The target is an AsnC/Lrp ligand binding domain-containing transcription regulator from unclassified Candidatus Altiarchaeales, or possibly one domain of it: MAKAYLEIDVIAGKEKEVRDALMEINGVKSANLISGQHDVLAVVKGESYEAISESVLGEIGMVKGIKKTTTNFVFD

The starting binder is an antibody Fv: VH: EVQLVESGGGLVQPGGSLRLSCAASGFTFSTGWMHWVRQAPGKGLEWVASILTVIDSTSYADSVKGRFTISADTSKNTAYLQMNSLRAEDTAVYYCARIVKYYDDNDQSQPQIDYWGQGTLVTVSS VL: DIQMTQSPSSLSASVGDRVTITCRASQSIYNYLAWYQQKPGKAPKLLIYSASSLQSGVPSRFSGSRSGTDFTLTISSLQPEDFATYYCQQNKLPGGRRTFGQGTKVEIK

Structure prediction before any mutation:
Amino acid sequence: MAKAYLEIDVIAGKEKEVRDALMEINGVKSANLISGQHDVLAVVKGESYEAISESVLGEIGMVKGIKKTTTNFVFD
Amino acid sequence: EVQLVESGGGLVQPGGSLRLSCAASGFTFSTGWMHWVRQAPGKGLEWVASILTVIDSTSYADSVKGRFTISADTSKNTAYLQMNSLRAEDTAVYYCARIVKYYDDNDQSQPQIDYWGQGTLVTVSS
Amino acid sequence: DIQMTQSPSSLSASVGDRVTITCRASQSIYNYLAWYQQKPGKAPKLLIYSASSLQSGVPSRFSGSRSGTDFTLTISSLQPEDFATYYCQQNKLPGGRRTFGQGTKVEIK
Repeated sequence: MAKAYLEIDVIAGKEKEVRDALMEINGVKSANLISGQHDVLAVVKGESYEAISESVLGEIGMVKGIKKTTTNFVFD
Repeated sequence: EVQLVESGGGLVQPGGSLRLSCAASGFTFSTGWMHWVRQAPGKGLEWVASILTVIDSTSYADSVKGRFTISADTSKNTAYLQMNSLRAEDTAVYYCARIVKYYDDNDQSQPQIDYWGQGTLVTVSS
Repeated sequence: DIQMTQSPSSLSASVGDRVTITCRASQSIYNYLAWYQQKPGKAPKLLIYSASSLQSGVPSRFSGSRSGTDFTLTISSLQPEDFATYYCQQNKLPGGRRTFGQGTKVEIK
């Protein structure tokens, strides 16, 4: 199984809505509001890095309110 | 206990309109997917429409796009399917369904349709 | 869109038989596939999710497997209560879009 951490920047005022929408997406294990540079940290999993890139990130890209996502694939 | 109850089915003429309701209980309506799935008599299942209520995101099957509108009223814990410009091929039992998140053996979240209502019959004929 | 092609469309089998139903996706759907059972006059019931994971309360005689874009539902020893129509369903597409196979009617001899 492959895993990634997503650091997500959100349009001001949309943080909880985006977090809640992410939790309903296939492959999103968790999504939490965080302090610091980014608004939301999501943990995503899929059967392969290709599955994550094509399916999971594809659905996340359809979530209104996201300004930017930064994907950090986990290799260990 | 999750419970879904459809209502609003009936007989309608071609070109007419009908509004279906799906009353939900036993879960937080504001955060989840709701679906409408139909089944023509003696035929298979066909997905019709979905709404992700937390962001009011909607999707439709090509066969109903432009004619049907899915919506939700979280204060009434109810989803709706507004059906306009009805055609004979829209005749079916209409089910509402709620996605439940499932994790596989590798801790992967995969929302699946798991809770279904009893269905409501819509008949479109002259 | 993703087409799901089931085979056979129907089959007859005896109690105790091993039954196999297949479903082919028109493109890769990874493991984003479910199997449903529907009895006459009833809403569908989820059997298998994630291609091979057994839903809670479903008898262990049901199993699912995958080879590429080909998916298989197996009933290891058919029981009288297994008379039903079975559907595969993909959930790979975004926006909550779903596609069902055409269904396989299983009849008890």

Numbering is sequential along each chain. Binder residues carry VH or VL, and residues without a prefix belong to the target. All structures and binding outcomes here are computed, not measured.

The site spans a helix bearing E17, D20, A21 and E24, the following loop from I25 to V28, the strand residues K29 and K45, and a largely acidic stretch from E47 to E59, with M62 and V63 beyond it. Initially, VH meets the first helix and the lysines, while VL covers the acidic stretch. Each trial makes its swaps on the current lead, the best design so far, and is judged against it.

Problem: Is VH K101R + VL Y30G predicted to give the target a stronger partner than the starting design?

Solution: No, a far weaker one. VH K101 only grazes M23 and V28, whereas VL Y30 lies against E47, E50, A51 and E54 and hydrogen-bonds to E54. Glycine offers none of that surface, but the variant cannot be placed reliably, and neither swap can be blamed alone.

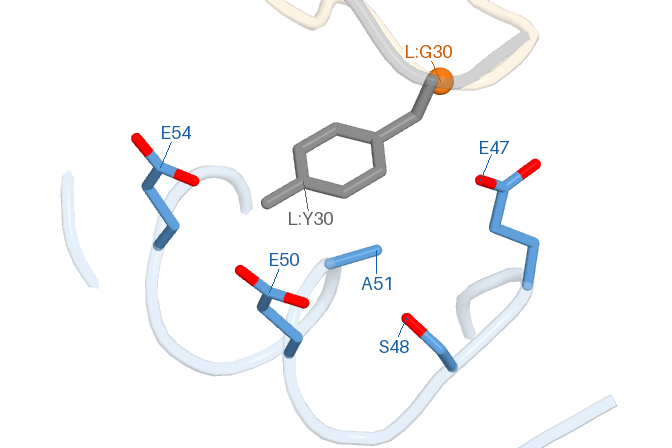
VL Y30G is overlaid on the earlier pose, with the old side chain gray, the new residue orange, and target E47, E50, A51 and E54 blue. These views use one predicted model apiece and draw its polar contacts as dashes; the text follows the consensus of the predictions, so the two can differ.

Problem: Does VH K101M reduce predicted binding?

Solution: Yes, greatly, and no dependable pose emerges. The lysine's faint contacts with M23 and V28 do not explain so large a loss. Methionine is similarly long but uncharged, which suggests that the terminal amine matters.

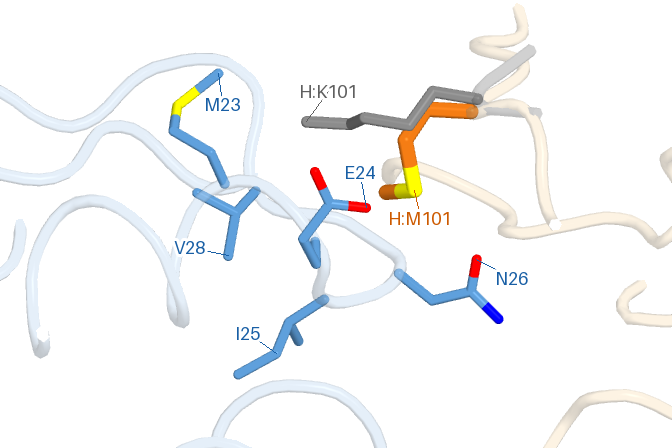
VH K101M is overlaid on the earlier pose near target M23, E24 and V28.

Problem: Does VH P111L raise, lower or preserve predicted binding?

Solution: It raises it greatly, and this variant becomes the current lead. The proline in CDR-H3 has no steady contact. Leucine rests against E24, I25 and N26, and its backbone hydrogen-bonds to N26. VH S109 also gains hydrogen bonds to the G27 and V28 backbone, and VL N91 to N26. Replacing proline frees a backbone NH and probably lets CDR-H3 settle along the target's loop.

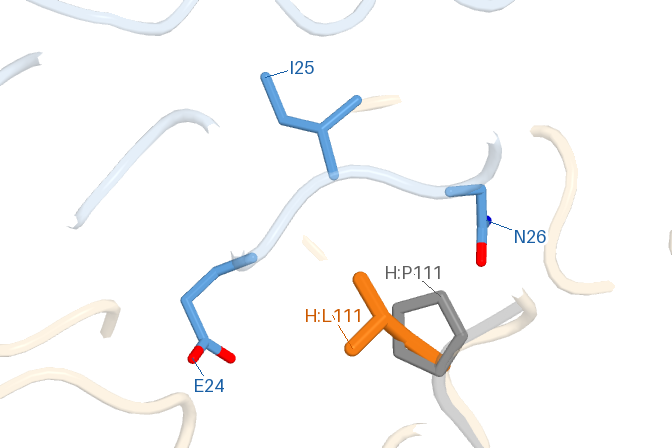
VH P111L is shown with target E24, I25 and N26.

Problem: How would you characterise the effect of VH Q108T?

Solution: Neutral: predicted binding is essentially unaltered, and the swap is not kept. This CDR-H3 position trades contact with M1 and G46 for K45, while VH Y103 leaves K29. Gains and losses seem to cancel.

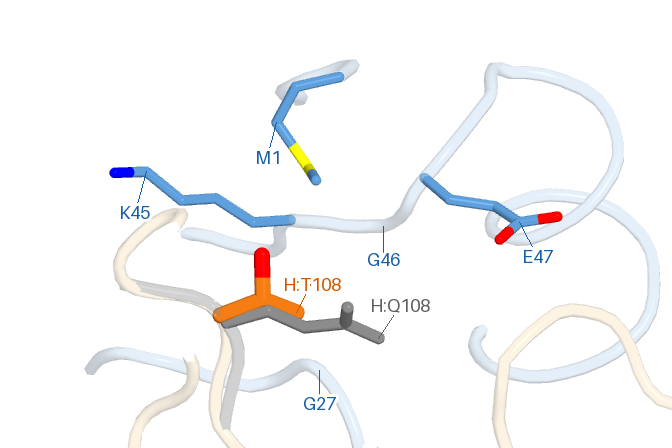
VH Q108T is shown with target M1, K45 and G46.

Problem: In which direction does VH D107L + VL P94M push predicted binding?

Solution: Downward. VH D107 in CDR-H3 forms salt bridges with K29 and K45, which leucine merely brushes. In CDR-L3, methionine keeps the proline's contacts with E59 and M62 and adds G58. Lost charge pairing is a plausible cause, though the trial does not separate the swaps.

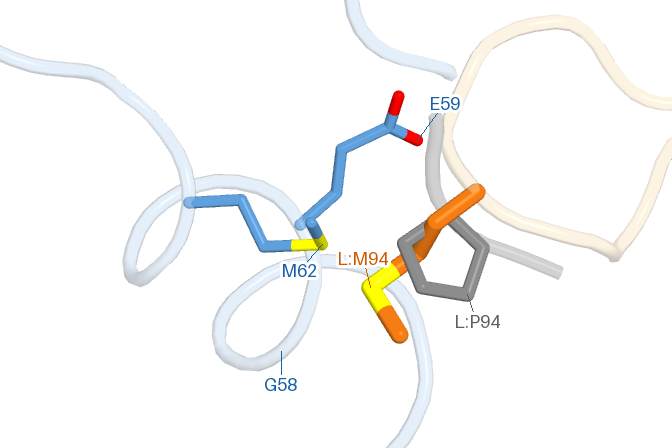
VL P94M is shown with target G58, E59 and M62.

Problem: Is VH G32Y + VL Y30V + VL P94S expected to make a stronger partner than the current lead?

Solution: No, a weaker one. VH position 32 in CDR-H1 hardly reaches E24 either way. VL S94 gives up M62 but touches I25 and hydrogen-bonds to N26 and E59. In CDR-L1, VL V30 retains only E47, and VL Y32 loses S55. The new polar contacts may not repay the lost packing.

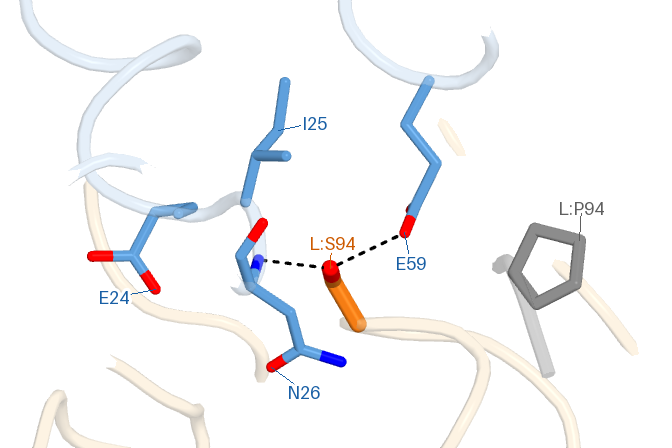
VL P94S is shown near target I25, N26 and E59, with the old binder overlaid on the new pose.

Problem: Does VL Y30K + VL Y32H reduce predicted binding?

Solution: Yes, sharply. In the current lead, VL Y30 covers the patch around A51 and E54, and VL Y32 rests on N26 and S55. The variant has no reliable pose. Lysine might seem suited to an acidic surface, but removing both tyrosines probably costs too much packing.

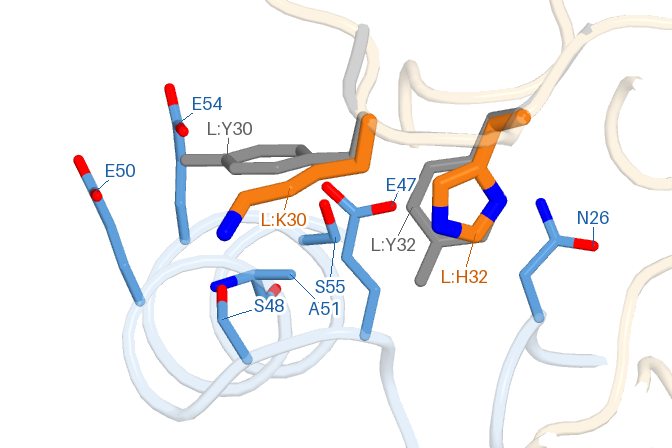
VL Y30K + VL Y32H is overlaid on the earlier pose near target N26, E47, E50, E54 and S55.

Problem: Does VL Y30I + VL G95V raise, lower or preserve modelled binding?

Solution: It lowers it greatly. Isoleucine keeps E47 and A51 but loses E50 and E54, and VL Y32 slips off S55. In CDR-L3, glycine skims E59, and valine only skims E59 and M62. The result may reflect isoleucine's shorter reach and missing hydroxyl, a stiffer CDR-L3, or both.

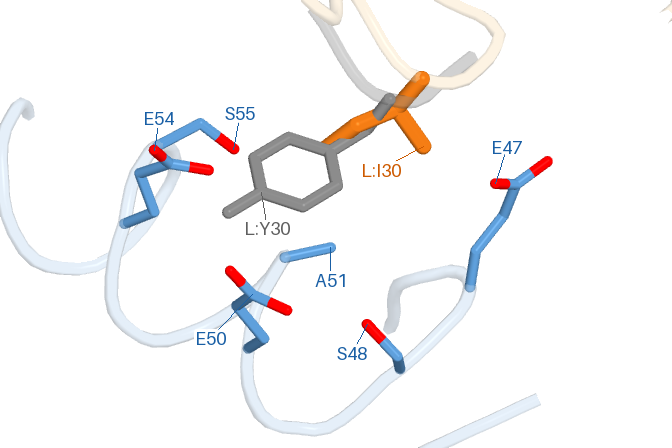
VL Y30I is shown with target E47, E50, A51 and E54.

Problem: How would you characterise the effect of VH K101V + VL P94S?

Solution: Unfavourable: predicted binding suffers badly. In the current lead, VH K101 hydrogen-bonds to the backbone of M23 and V28. Valine's side chain cannot, and VH T31 and VH V54 also lose D20. VL S94 again exchanges M62 for I25 and hydrogen bonds to N26 and E59. Both swaps may contribute, although VH K101M has already suggested a need for the lysine's amine.

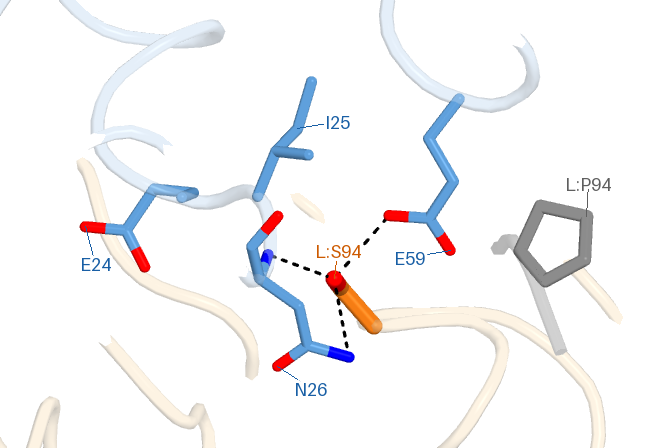
VL P94S is shown near target I25, N26 and E59, with the old binder overlaid on the new pose.

Problem: In which direction does VL N91K push predicted binding?

Solution: Steeply downward. VL N91 in CDR-L3 hydrogen-bonds to N26 through both backbone and side chain. With lysine, the complex cannot be modelled with confidence. A long, charged residue probably fits poorly where a compact amide meets the target's loop.

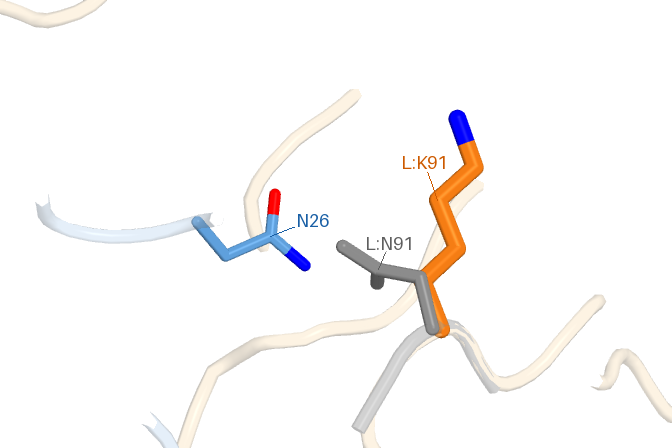
VL N91K is shown with target N26.

Problem: Is VH S57T predicted to give the target a stronger partner?

Solution: No, a roughly equivalent one, so the current lead stands. Neither residue at this CDR-H2 position contacts the target steadily, so the extra methyl group presumably has little to act on.

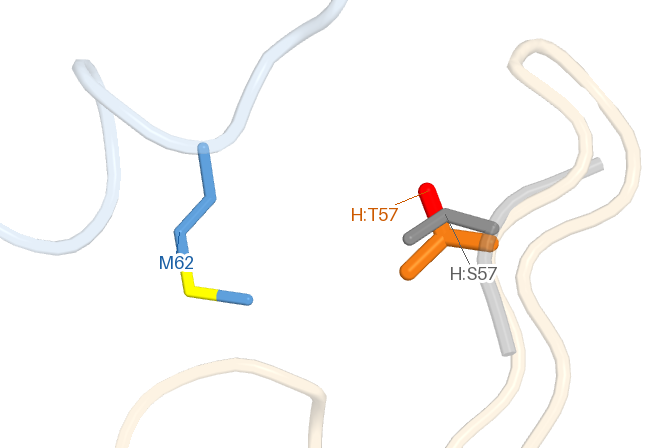
VH S57T is shown with target M62.

Problem: Does VH D114L + VL Y30G + VL P94Y reduce computed binding?

Solution: Yes, it does. VH position 114 in CDR-H3 has no steady contact before or after. VL Y94 leaves M62, lies against G58 and E59, and hydrogen-bonds to the E54 backbone. VL G30 keeps just a glancing touch on E47, and VL Y32 loses S55. The new ring in CDR-L3 apparently cannot replace the one removed from CDR-L1, though the individual effects are unresolved.

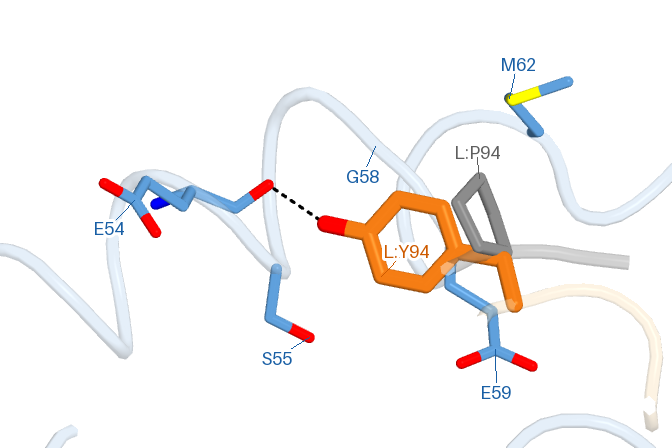
VL P94Y is shown with target E54, G58, E59 and M62.

Problem: Does VL N31Y raise, lower or preserve predicted binding?

Solution: It lowers it. This CDR-L1 position keeps its backbone hydrogen bond to E47, and tyrosine adds packing against the same residue. The contacts do not explain the decline.

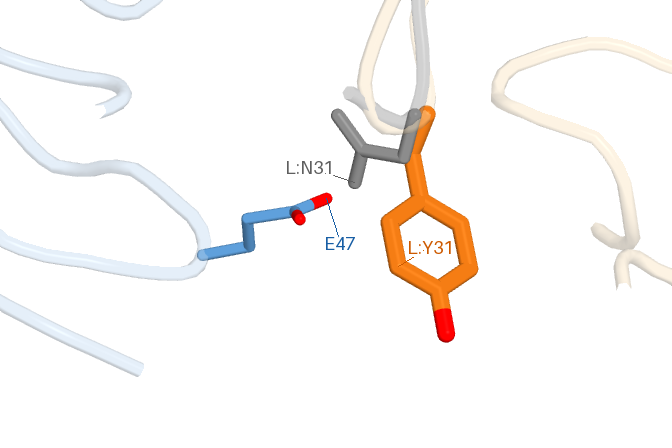
VL N31Y is shown with target E47.

Problem: How would you characterise the effect of VH Y102L + VH D114L?

Solution: Favourable: predicted binding improves, and both swaps join the current lead. Neither CDR-H3 position holds a steady target contact, old or new, while VH Y103 loses its packing with K29 and VH L111 with N26. The contacts leave the gain unexplained, though an effect on loop shape is possible.

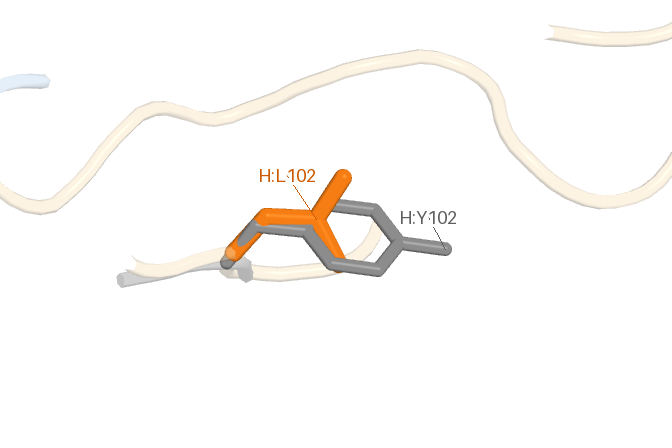
VH Y102L is shown with no target residue close enough to draw.

Problem: In which direction does VH T53I + VH Q108V + VL Q55L push modelled binding?

Solution: Upward, and all three swaps are carried forward. VH Q108 touches M1, whereas valine sits against K45 and G46. VH N106 gains a backbone hydrogen bond to K45 and VH I55 reaches V63, although the VL N91 side chain loses its bond to N26. The other swaps, in CDR-H2 and CDR-L2, make no steady contact. Valine may seat CDR-H3 better against the strand, but cannot be given sole credit.

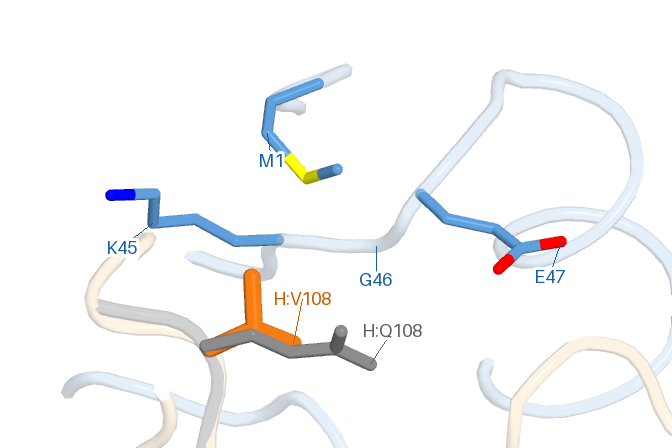
VH Q108V is shown with target M1, K45 and G46.

Problem: Is VH L111H + VL Y30K expected to make a stronger partner than the current lead?

Solution: No, a far weaker one. Histidine keeps the leucine's contacts and adds hydrogen bonds to the M23 backbone and N26. Lysine loses E47 and the ring's packing against E54, but forms salt bridges with E50 and E54. The contacts alone do not explain the drop. Perhaps the new polar bonds fail to repay the cost of stripping water from these groups.

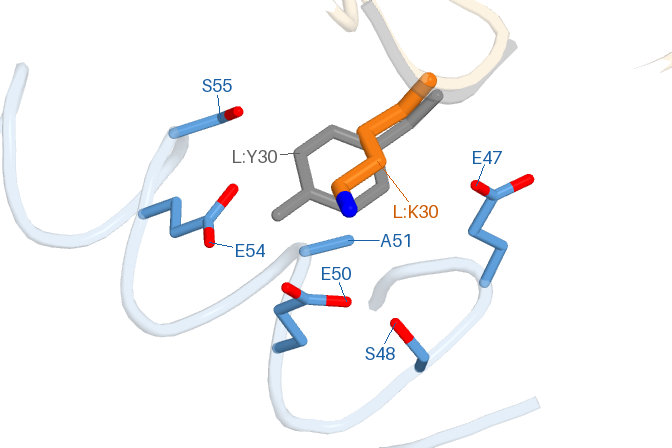
VL Y30K is shown with target E47, E50, A51 and E54.

Problem: Does VH V54Y reduce predicted binding?

Solution: Yes, by a wide margin. This CDR-H2 valine fits against E17, D20 and A21, while tyrosine keeps E17 and D20 but loses A21. The ring is probably too bulky to nestle against the helix beside that small alanine.

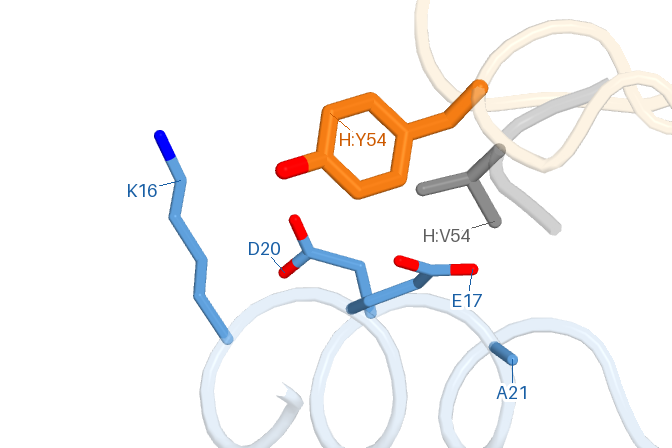
VH V54Y is shown with target E17, D20 and A21.

Problem: Does VH D107V + VL Y30D raise, lower or preserve computed binding?

Solution: It lowers it greatly. Valine forfeits the salt bridges to K29 and K45, and aspartate replaces the tyrosine's broad contact with a negative charge near E47. Some contacts with N26 return, but both swaps appear to worsen the charge match, and their shares cannot be separated.

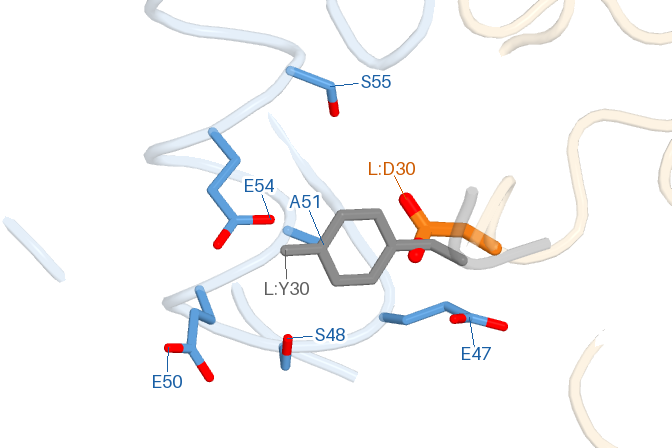
VL Y30D is shown with target E47, E50, A51 and E54.

The best design overall carries VH T53I + VH Y102L + VH Q108V + VH P111L + VH D114L + VL Q55L. Its interface is confidently modelled, and it is predicted to bind far better than the start.

Its sequence is: VH: EVQLVESGGGLVQPGGSLRLSCAASGFTFSTGWMHWVRQAPGKGLEWVASILIVIDSTSYADSVKGRFTISADTSKNTAYLQMNSLRAEDTAVYYCARIVKLYDDNDVSQLQILYWGQGTLVTVSS VL: DIQMTQSPSSLSASVGDRVTITCRASQSIYNYLAWYQQKPGKAPKLLIYSASSLLSGVPSRFSGSRSGTDFTLTISSLQPEDFATYYCQQNKLPGGRRTFGQGTKVEIK

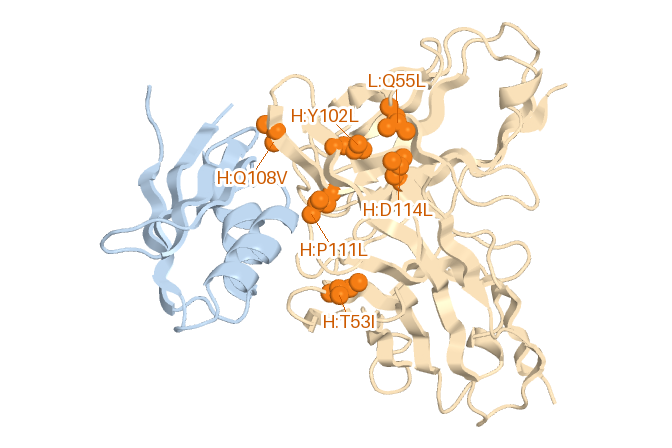
The final complex shows the target in pale blue and the binder in pale orange, with side chains that differ from the start as orange spheres.

The predictions favour a binder whose CDR-H3 lies along the target from M23 to V28 and hydrogen-bonds to its backbone. That means leucine rather than proline at VH 111, the clearest single gain, and lysine at VH 101, supported by VH S109. Beside them, the compact VL N91 meets N26. On the first helix, the predictions favour the small hydrophobic VH V54, flanked by VH L52 and VH I55. At the strands, they favour an acid at VH 107 for K29 and K45, with valine fitting at VH 108.

On the acidic stretch, the favoured designs keep tyrosines at VL 30 and VL 32 and proline at VL 94, while VL R66 and VL K92 pair with E47 and E54. Every variant replacing VL Y30, VL P94 or VH D107 fares worse, though always alongside other swaps.

The predictions argue against a bulky ring at VH 54 or VL 31, lysine at VL 91, and probably negative charge beside E47. Extra hydrogen bonds or salt bridges do not guarantee better predicted binding, whereas hydrophobic swaps at positions without steady target contact can accompany a gain.